Scientist: The target is a head-tail adaptor protein from Herbaspirillum, possibly one domain of it, and the site spans several strands and their neighbouring loops.

The target sequence is: MRAGQLNRLISLQRKVEAKNDDGDLSRSWSEVAKPWARKVDLAGRELESAMSISQEISVKFLVRYRTDVEQGMRIVLASESYHVIAALDKRGDRDELQIYCSKGLRDG

The starting minibinder, 85 residues long, is: QDLGGRVFIGLKGDRVLIIYPADLPEDEVVRRRLRGPDGEIVDVRVTRDSVEVRSSRPRRARVHRQDLPDDVIIYVDLEDANAPQ

Predicted structure:
Amino acid sequence: MRAGQLNRLISLQRKVEAKNDDGDLSRSWSEVAKPWARKVDLAGRELESAMSISQEISVKFLVRYRTDVEQGMRIVLASESYHVIAALDKRGDRDELQIYCSKGLRDG
Amino acid sequence: QDLGGRVFIGLKGDRVLIIYPADLPEDEVVRRRLRGPDGEIVDVRVTRDSVEVRSSRPRRARVHRQDLPDDVIIYVDLEDANAPQ
């Protein structure tokens, strides 16, 4: 993978749950890293794309290989949130990581 | 999890998620044994042209396939095949 193809700075985040001072459970996001990425839109151009209820994955991000990306994390880019569903070392050579995401409005 | 390679196969709840590159070689076969939270064993066999899912429990499968320029994404939703017992 060439560095020039990674033209988006993303925020990779992990969910953190803690009780606040009132004893209520709160959920927040803690940034793990800001890697450079390439964003690839995977949603089809279906007339029914908004009705593709069974299809979860609509975006992928390509980054340099890393081992700290897990299901349940999120990616933030330009005020949009994307939930991490899977990560794949597509070539098996530990050079790049493909991170498959759904477009996030899921909050917990 | 996976082989650290070109095919992702995972089980979450009653859904098997399979992702592989659209240029997966025709002679490549990937097998995985997945374990569910209740001890269910799910065997998955993937080739470029086929997906086979077998469970240690009687199951009916619904398969949803998404073909993209560089990726194939397959969701296999498992349901109990019949009222057991």

Colleague: All structures and outcomes here are computed predictions, not measurements.

Scientist: Binder strand residue I73 packs against target I57. What verdict would you give I73Y?

Colleague: Unfavourable; predicted binding goes down. No reliable pose emerges, but tyrosine may be too bulky here.

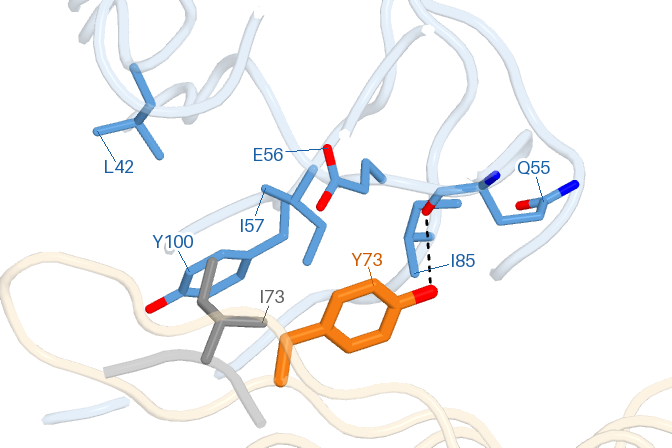
I73Y is shown with the old side chain gray, the new one orange, and target residues including I57 and Y100 blue. In every panel, a dashed line is a polar contact in that particular model; some don't hold up in repeat predictions, and the text doesn't count them.

Scientist: Binder loop residue R6 rests against target R91. Does R6V weaken or strengthen binding?

Colleague: It weakens predicted binding and leaves the pose uncertain. A short, branched side chain may suit this loop poorly.

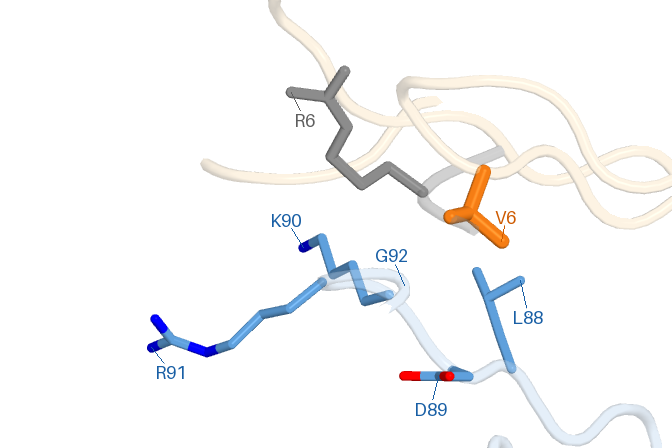
R6V is shown with target K90, R91 and G92.

Scientist: True or false: replacing that same arginine with methionine, R6M, would favor binding.

Colleague: False; predicted binding is about the same, so the start remains the running best. Methionine only grazes target L88, D89 and K90, but its length and flexibility may let it stand in for arginine.

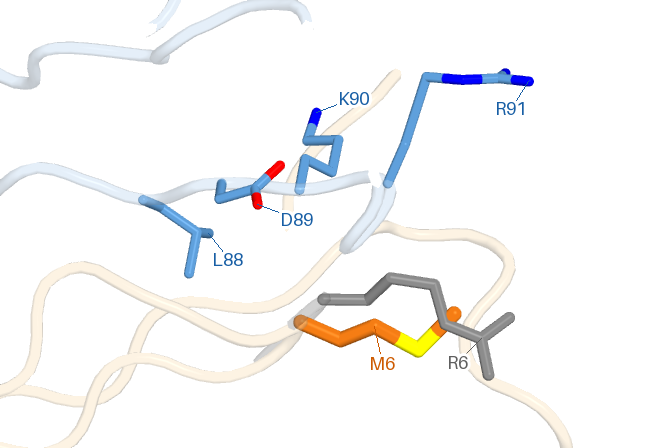
R6M is shown with target L88, D89 and K90.

Scientist: Binder loop residue L3 has no steady target contact. What is the verdict on L3F?

Colleague: Favourable; modelled binding goes up, making this the running best. Phenylalanine nestles against target V69, E70, Q71, V84, I85, A86 and A87, probably anchoring the loop on a patch leucine cannot hold. Binder G4 gains a backbone hydrogen bond with target A87, and binder I19 reaches target I57, while binder R6 leaves target R91.

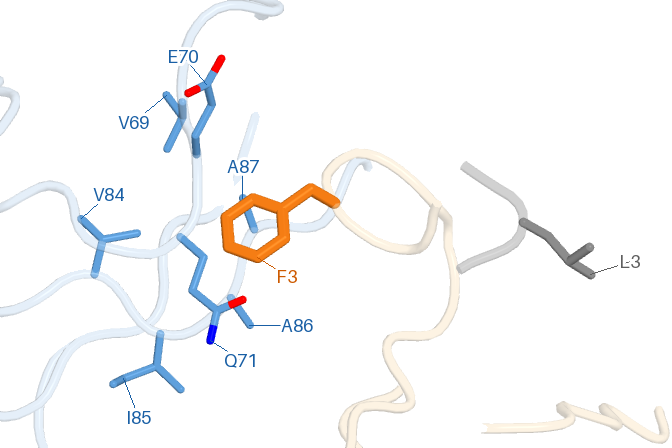
L3F is shown with target V69 to Q71 and V84 to A87, the old binder laid onto the new pose.

Scientist: With binder F3 on that patch, binder R6 hydrogen-bonds to target K90's backbone and touches target G92. Does F3E/R6Y weaken or strengthen binding?

Colleague: It greatly weakens predicted binding, with no dependable pose. Burying a charge in place of the ring is plausibly costly, though either substitution could be responsible.

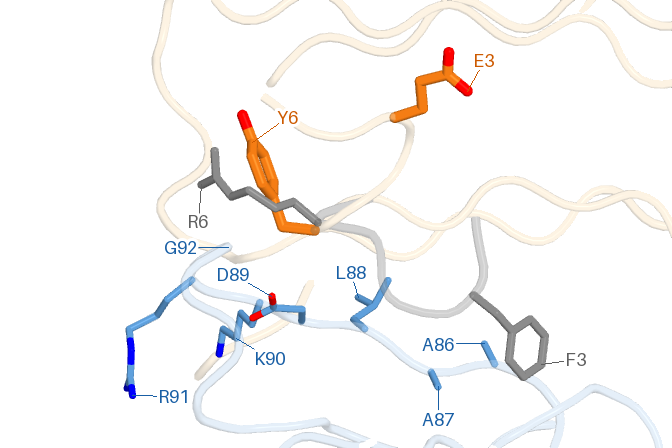
F3E/R6Y is laid onto the earlier pose, beside target A86 to G92.

Scientist: Binder strand residue Y75 lies against target E56 and hydrogen-bonds to target I57's backbone. True or false: Y75R would favor binding.

Colleague: False; it is predicted to disfavor binding strongly. Arginine touches target I53 instead, and binder I19 loses target I57. The flexible chain apparently cannot replace the ring's packing and the hydrogen bond.

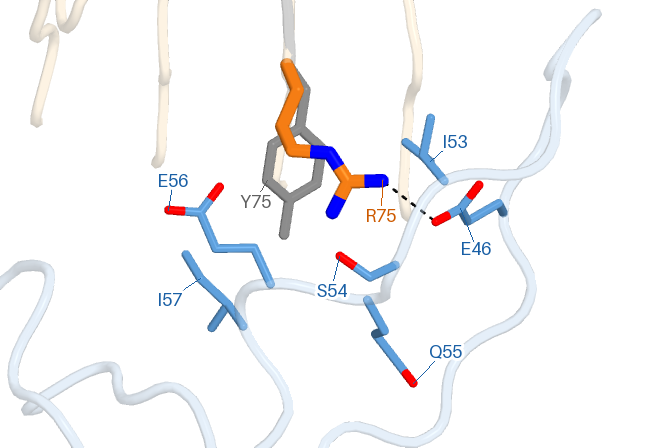
Y75R is shown with target I53, E56 and I57.

Scientist: Binder R6 still contacts target K90 and G92. How would you judge R6V with F3 in place?

Colleague: Very unfavourable; computed binding drops sharply, and the pose is unresolved. Branching close to the backbone may again disturb the loop.

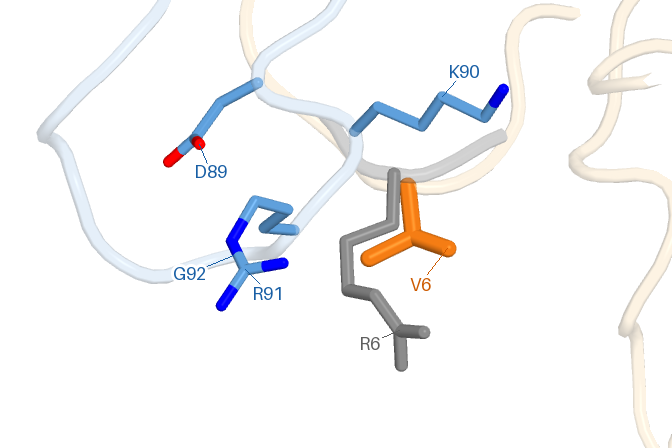
R6V is shown with target D89 to G92.

Scientist: Binder strand residue L68 leans on target L42. Does L68M weaken or strengthen binding?

Colleague: It weakens it in the prediction. Methionine touches the same target leucine, so the contacts don't explain the loss.

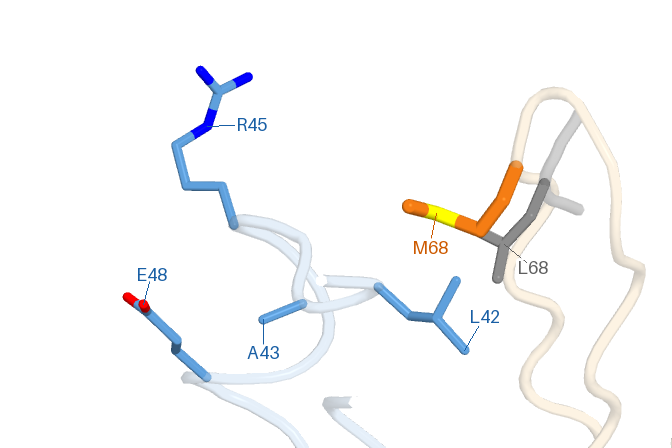
L68M is shown with target L42 and A43.

Scientist: Binder strand residue F8 covers target A86. True or false: F8V would favor binding.

Colleague: False; expected binding is far weaker, and no pose is trustworthy. Valine may be too short to fill the space over a small alanine.

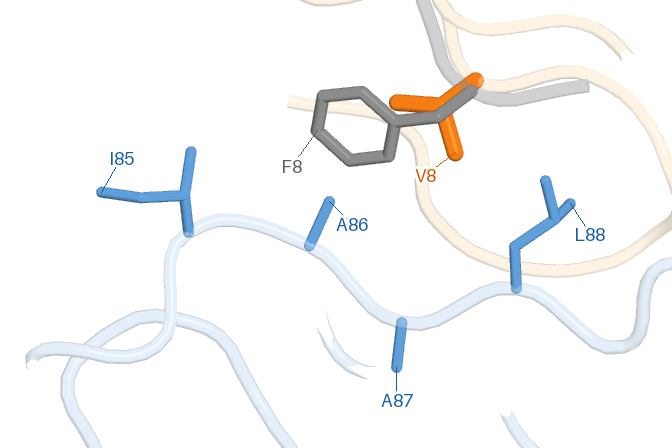
F8V is shown with target I85 to L88.

Scientist: Binder strand residue L17 meets target I57, and binder loop residue D70 makes a backbone hydrogen bond to target K90. Your verdict on L17P/D70T?

Colleague: Very unfavourable; predicted binding falls steeply. Threonine keeps that bond, while proline touches target I85 in place of I57. Proline tends to disrupt strands, making it the likelier cause, though this pair doesn't isolate it.

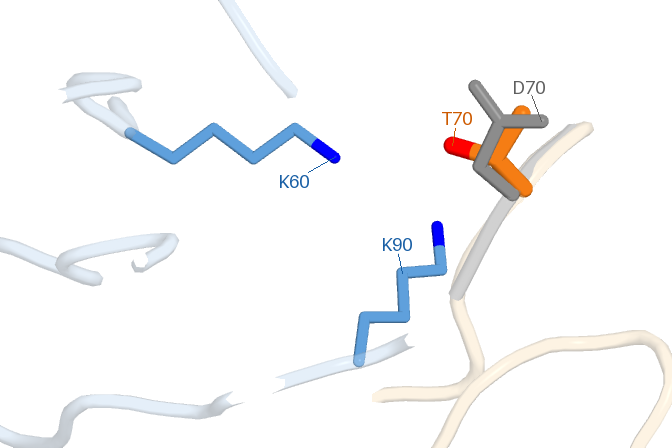
D70T is shown with target K60 and K90.

Scientist: Back at binder Y75, which contacts target E56 and I57, does Y75F weaken or strengthen binding?

Colleague: It weakens modelled binding. The ring packs against target I53, E56 and I57, but the hydrogen bond disappears, suggesting the hydroxyl matters. Binder R15 gains a salt bridge with target E56, while binder I19 loses target I57.

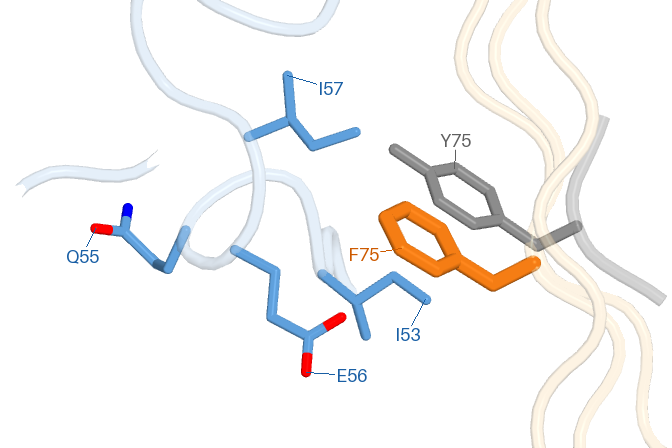
Y75F is shown with target I53, E56 and I57.

Scientist: True or false: Y75H, replacing the same tyrosine, would favor binding over the running best.

Colleague: False; it is expected to disfavor binding. Histidine contacts only target I53. Although it can hydrogen-bond, it probably lacks tyrosine's reach.

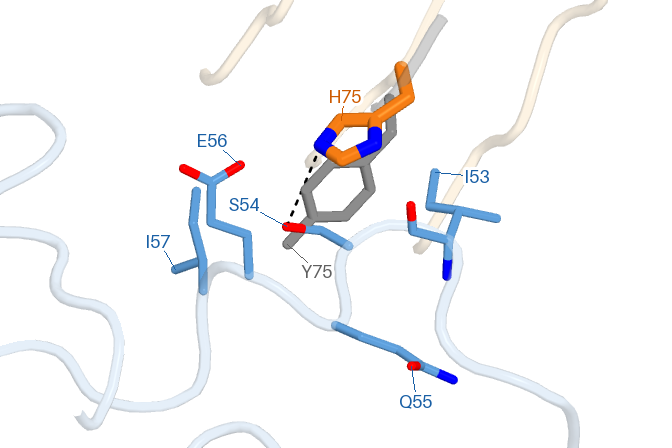
Y75H is shown with target I53 to I57.

Scientist: Binder F8 and L17 sit on target A86 and I57, respectively. What verdict does F8I/L17V get?

Colleague: Very unfavourable; computed binding goes far down, without a reliable pose. Shrinking both side chains may leave gaps, but their effects can't be separated.

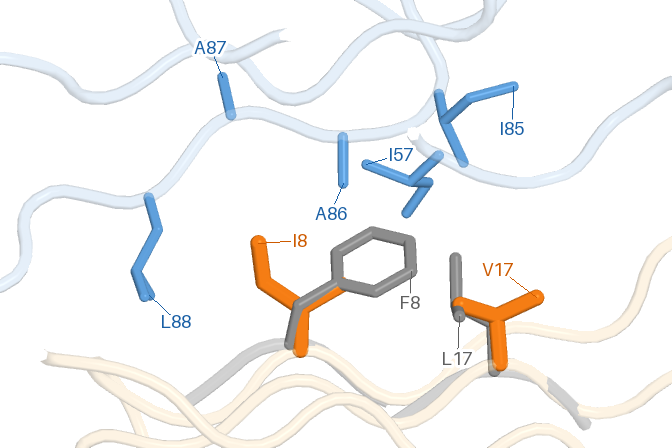
F8I/L17V is shown with target I57 and A86.

Scientist: Binder loop residue V7 brushes target L88, and binder strand residue K12 has no consistent partner. Does V7L/K12R weaken or strengthen binding?

Colleague: It strengthens predicted binding, and both substitutions join the running best. Leucine still only skims target L88, whereas arginine forms a salt bridge with target E56 and packs against target I85. That suggests arginine contributes more, though neither is tried alone.

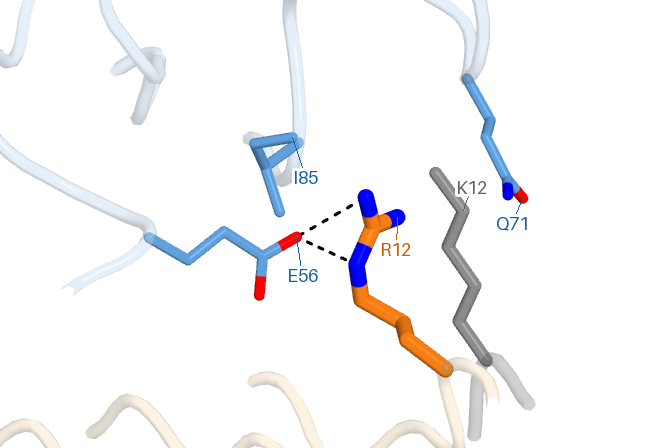
K12R is shown with target E56, Q71 and I85.

Scientist: Binder strand residue Q66 hydrogen-bonds to target Q55 and the backbone of target L42. True or false: Q66F would favor binding.

Colleague: True, as modelled, and it becomes the running best. Phenylalanine lies against target I53 and Q55. Covering that hydrophobic isoleucine may outweigh the lost hydrogen bonds, for which water competes.

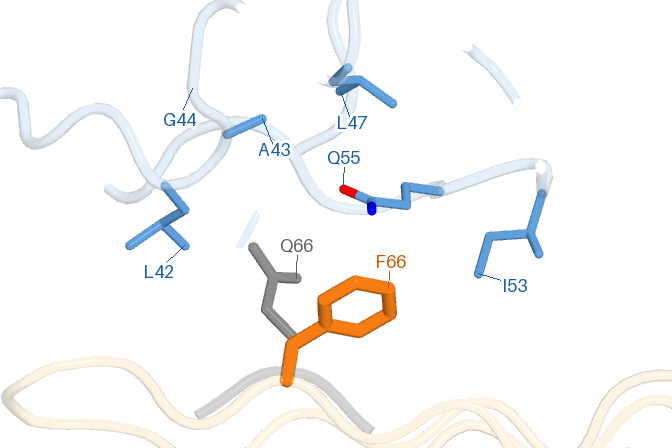
Q66F is shown with target L42, I53 and Q55.

Scientist: Binder strand residue I19 now packs against target L88 and Y100. What is your verdict on I19Y?

Colleague: Very unfavourable; predicted binding drops heavily. The pose is uncertain, but a large ring with a polar tip may crowd this hydrophobic spot.

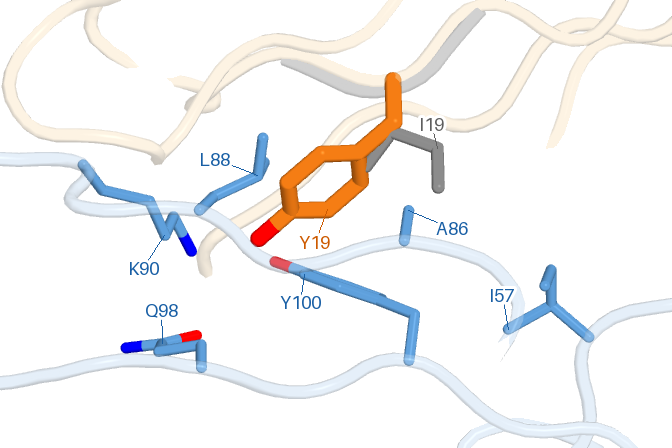
I19Y is laid onto the earlier pose, beside target I57, L88 and Y100.

Scientist: Which design comes out best overall?

Colleague: The one carrying L3F/V7L/K12R/Q66F. Its predicted binding is far better than the start's, and its interface is modelled with confidence.

Its sequence is: QDFGGRLFIGLRGDRVLIIYPADLPEDEVVRRRLRGPDGEIVDVRVTRDSVEVRSSRPRRARVHRFDLPDDVIIYVDLEDANAPQ

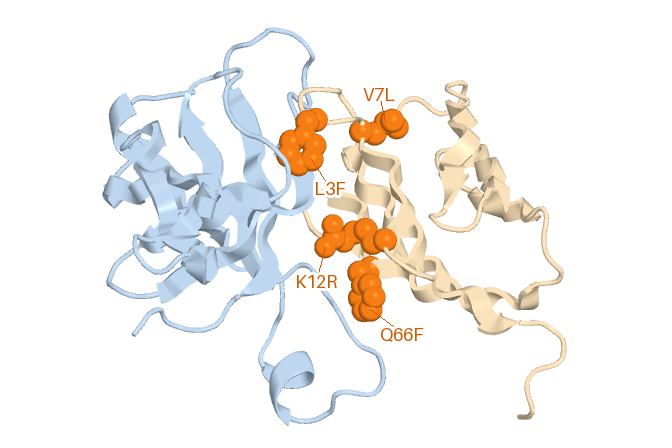
The final complex shows the target pale blue and the binder pale orange, with side chains that differ from the start as orange spheres.

Scientist: What does this target want from a binder?

Colleague: The predictions favor aromatic rings at particular binder positions: F3 on the target patch around V69 and V84 to A87, F8 over target A86, and F66 against target I53. At binder position 75, tyrosine beats every replacement tried, probably because it both packs and hydrogen-bonds to the target backbone.

The favored design keeps aliphatic side chains elsewhere: binder L17 and I73 on target I57, binder I19 on target L88 and Y100, and binder L68 on target L42. Polar contacts accompany this packing. Binder R12 forms a salt bridge with target E56, binder D71 pairs with target K60 and K90, and binder G4 and G5 bond backbone to backbone with target A87 and D89. Binder position 6 seems to prefer a long, flexible chain.

On the binder, the predictions argue against tyrosine at 19 or 73, valine at 6 or 8, and methionine at 68. A charge at 3 and proline at 17 also look risky, though each appears only in a paired substitution.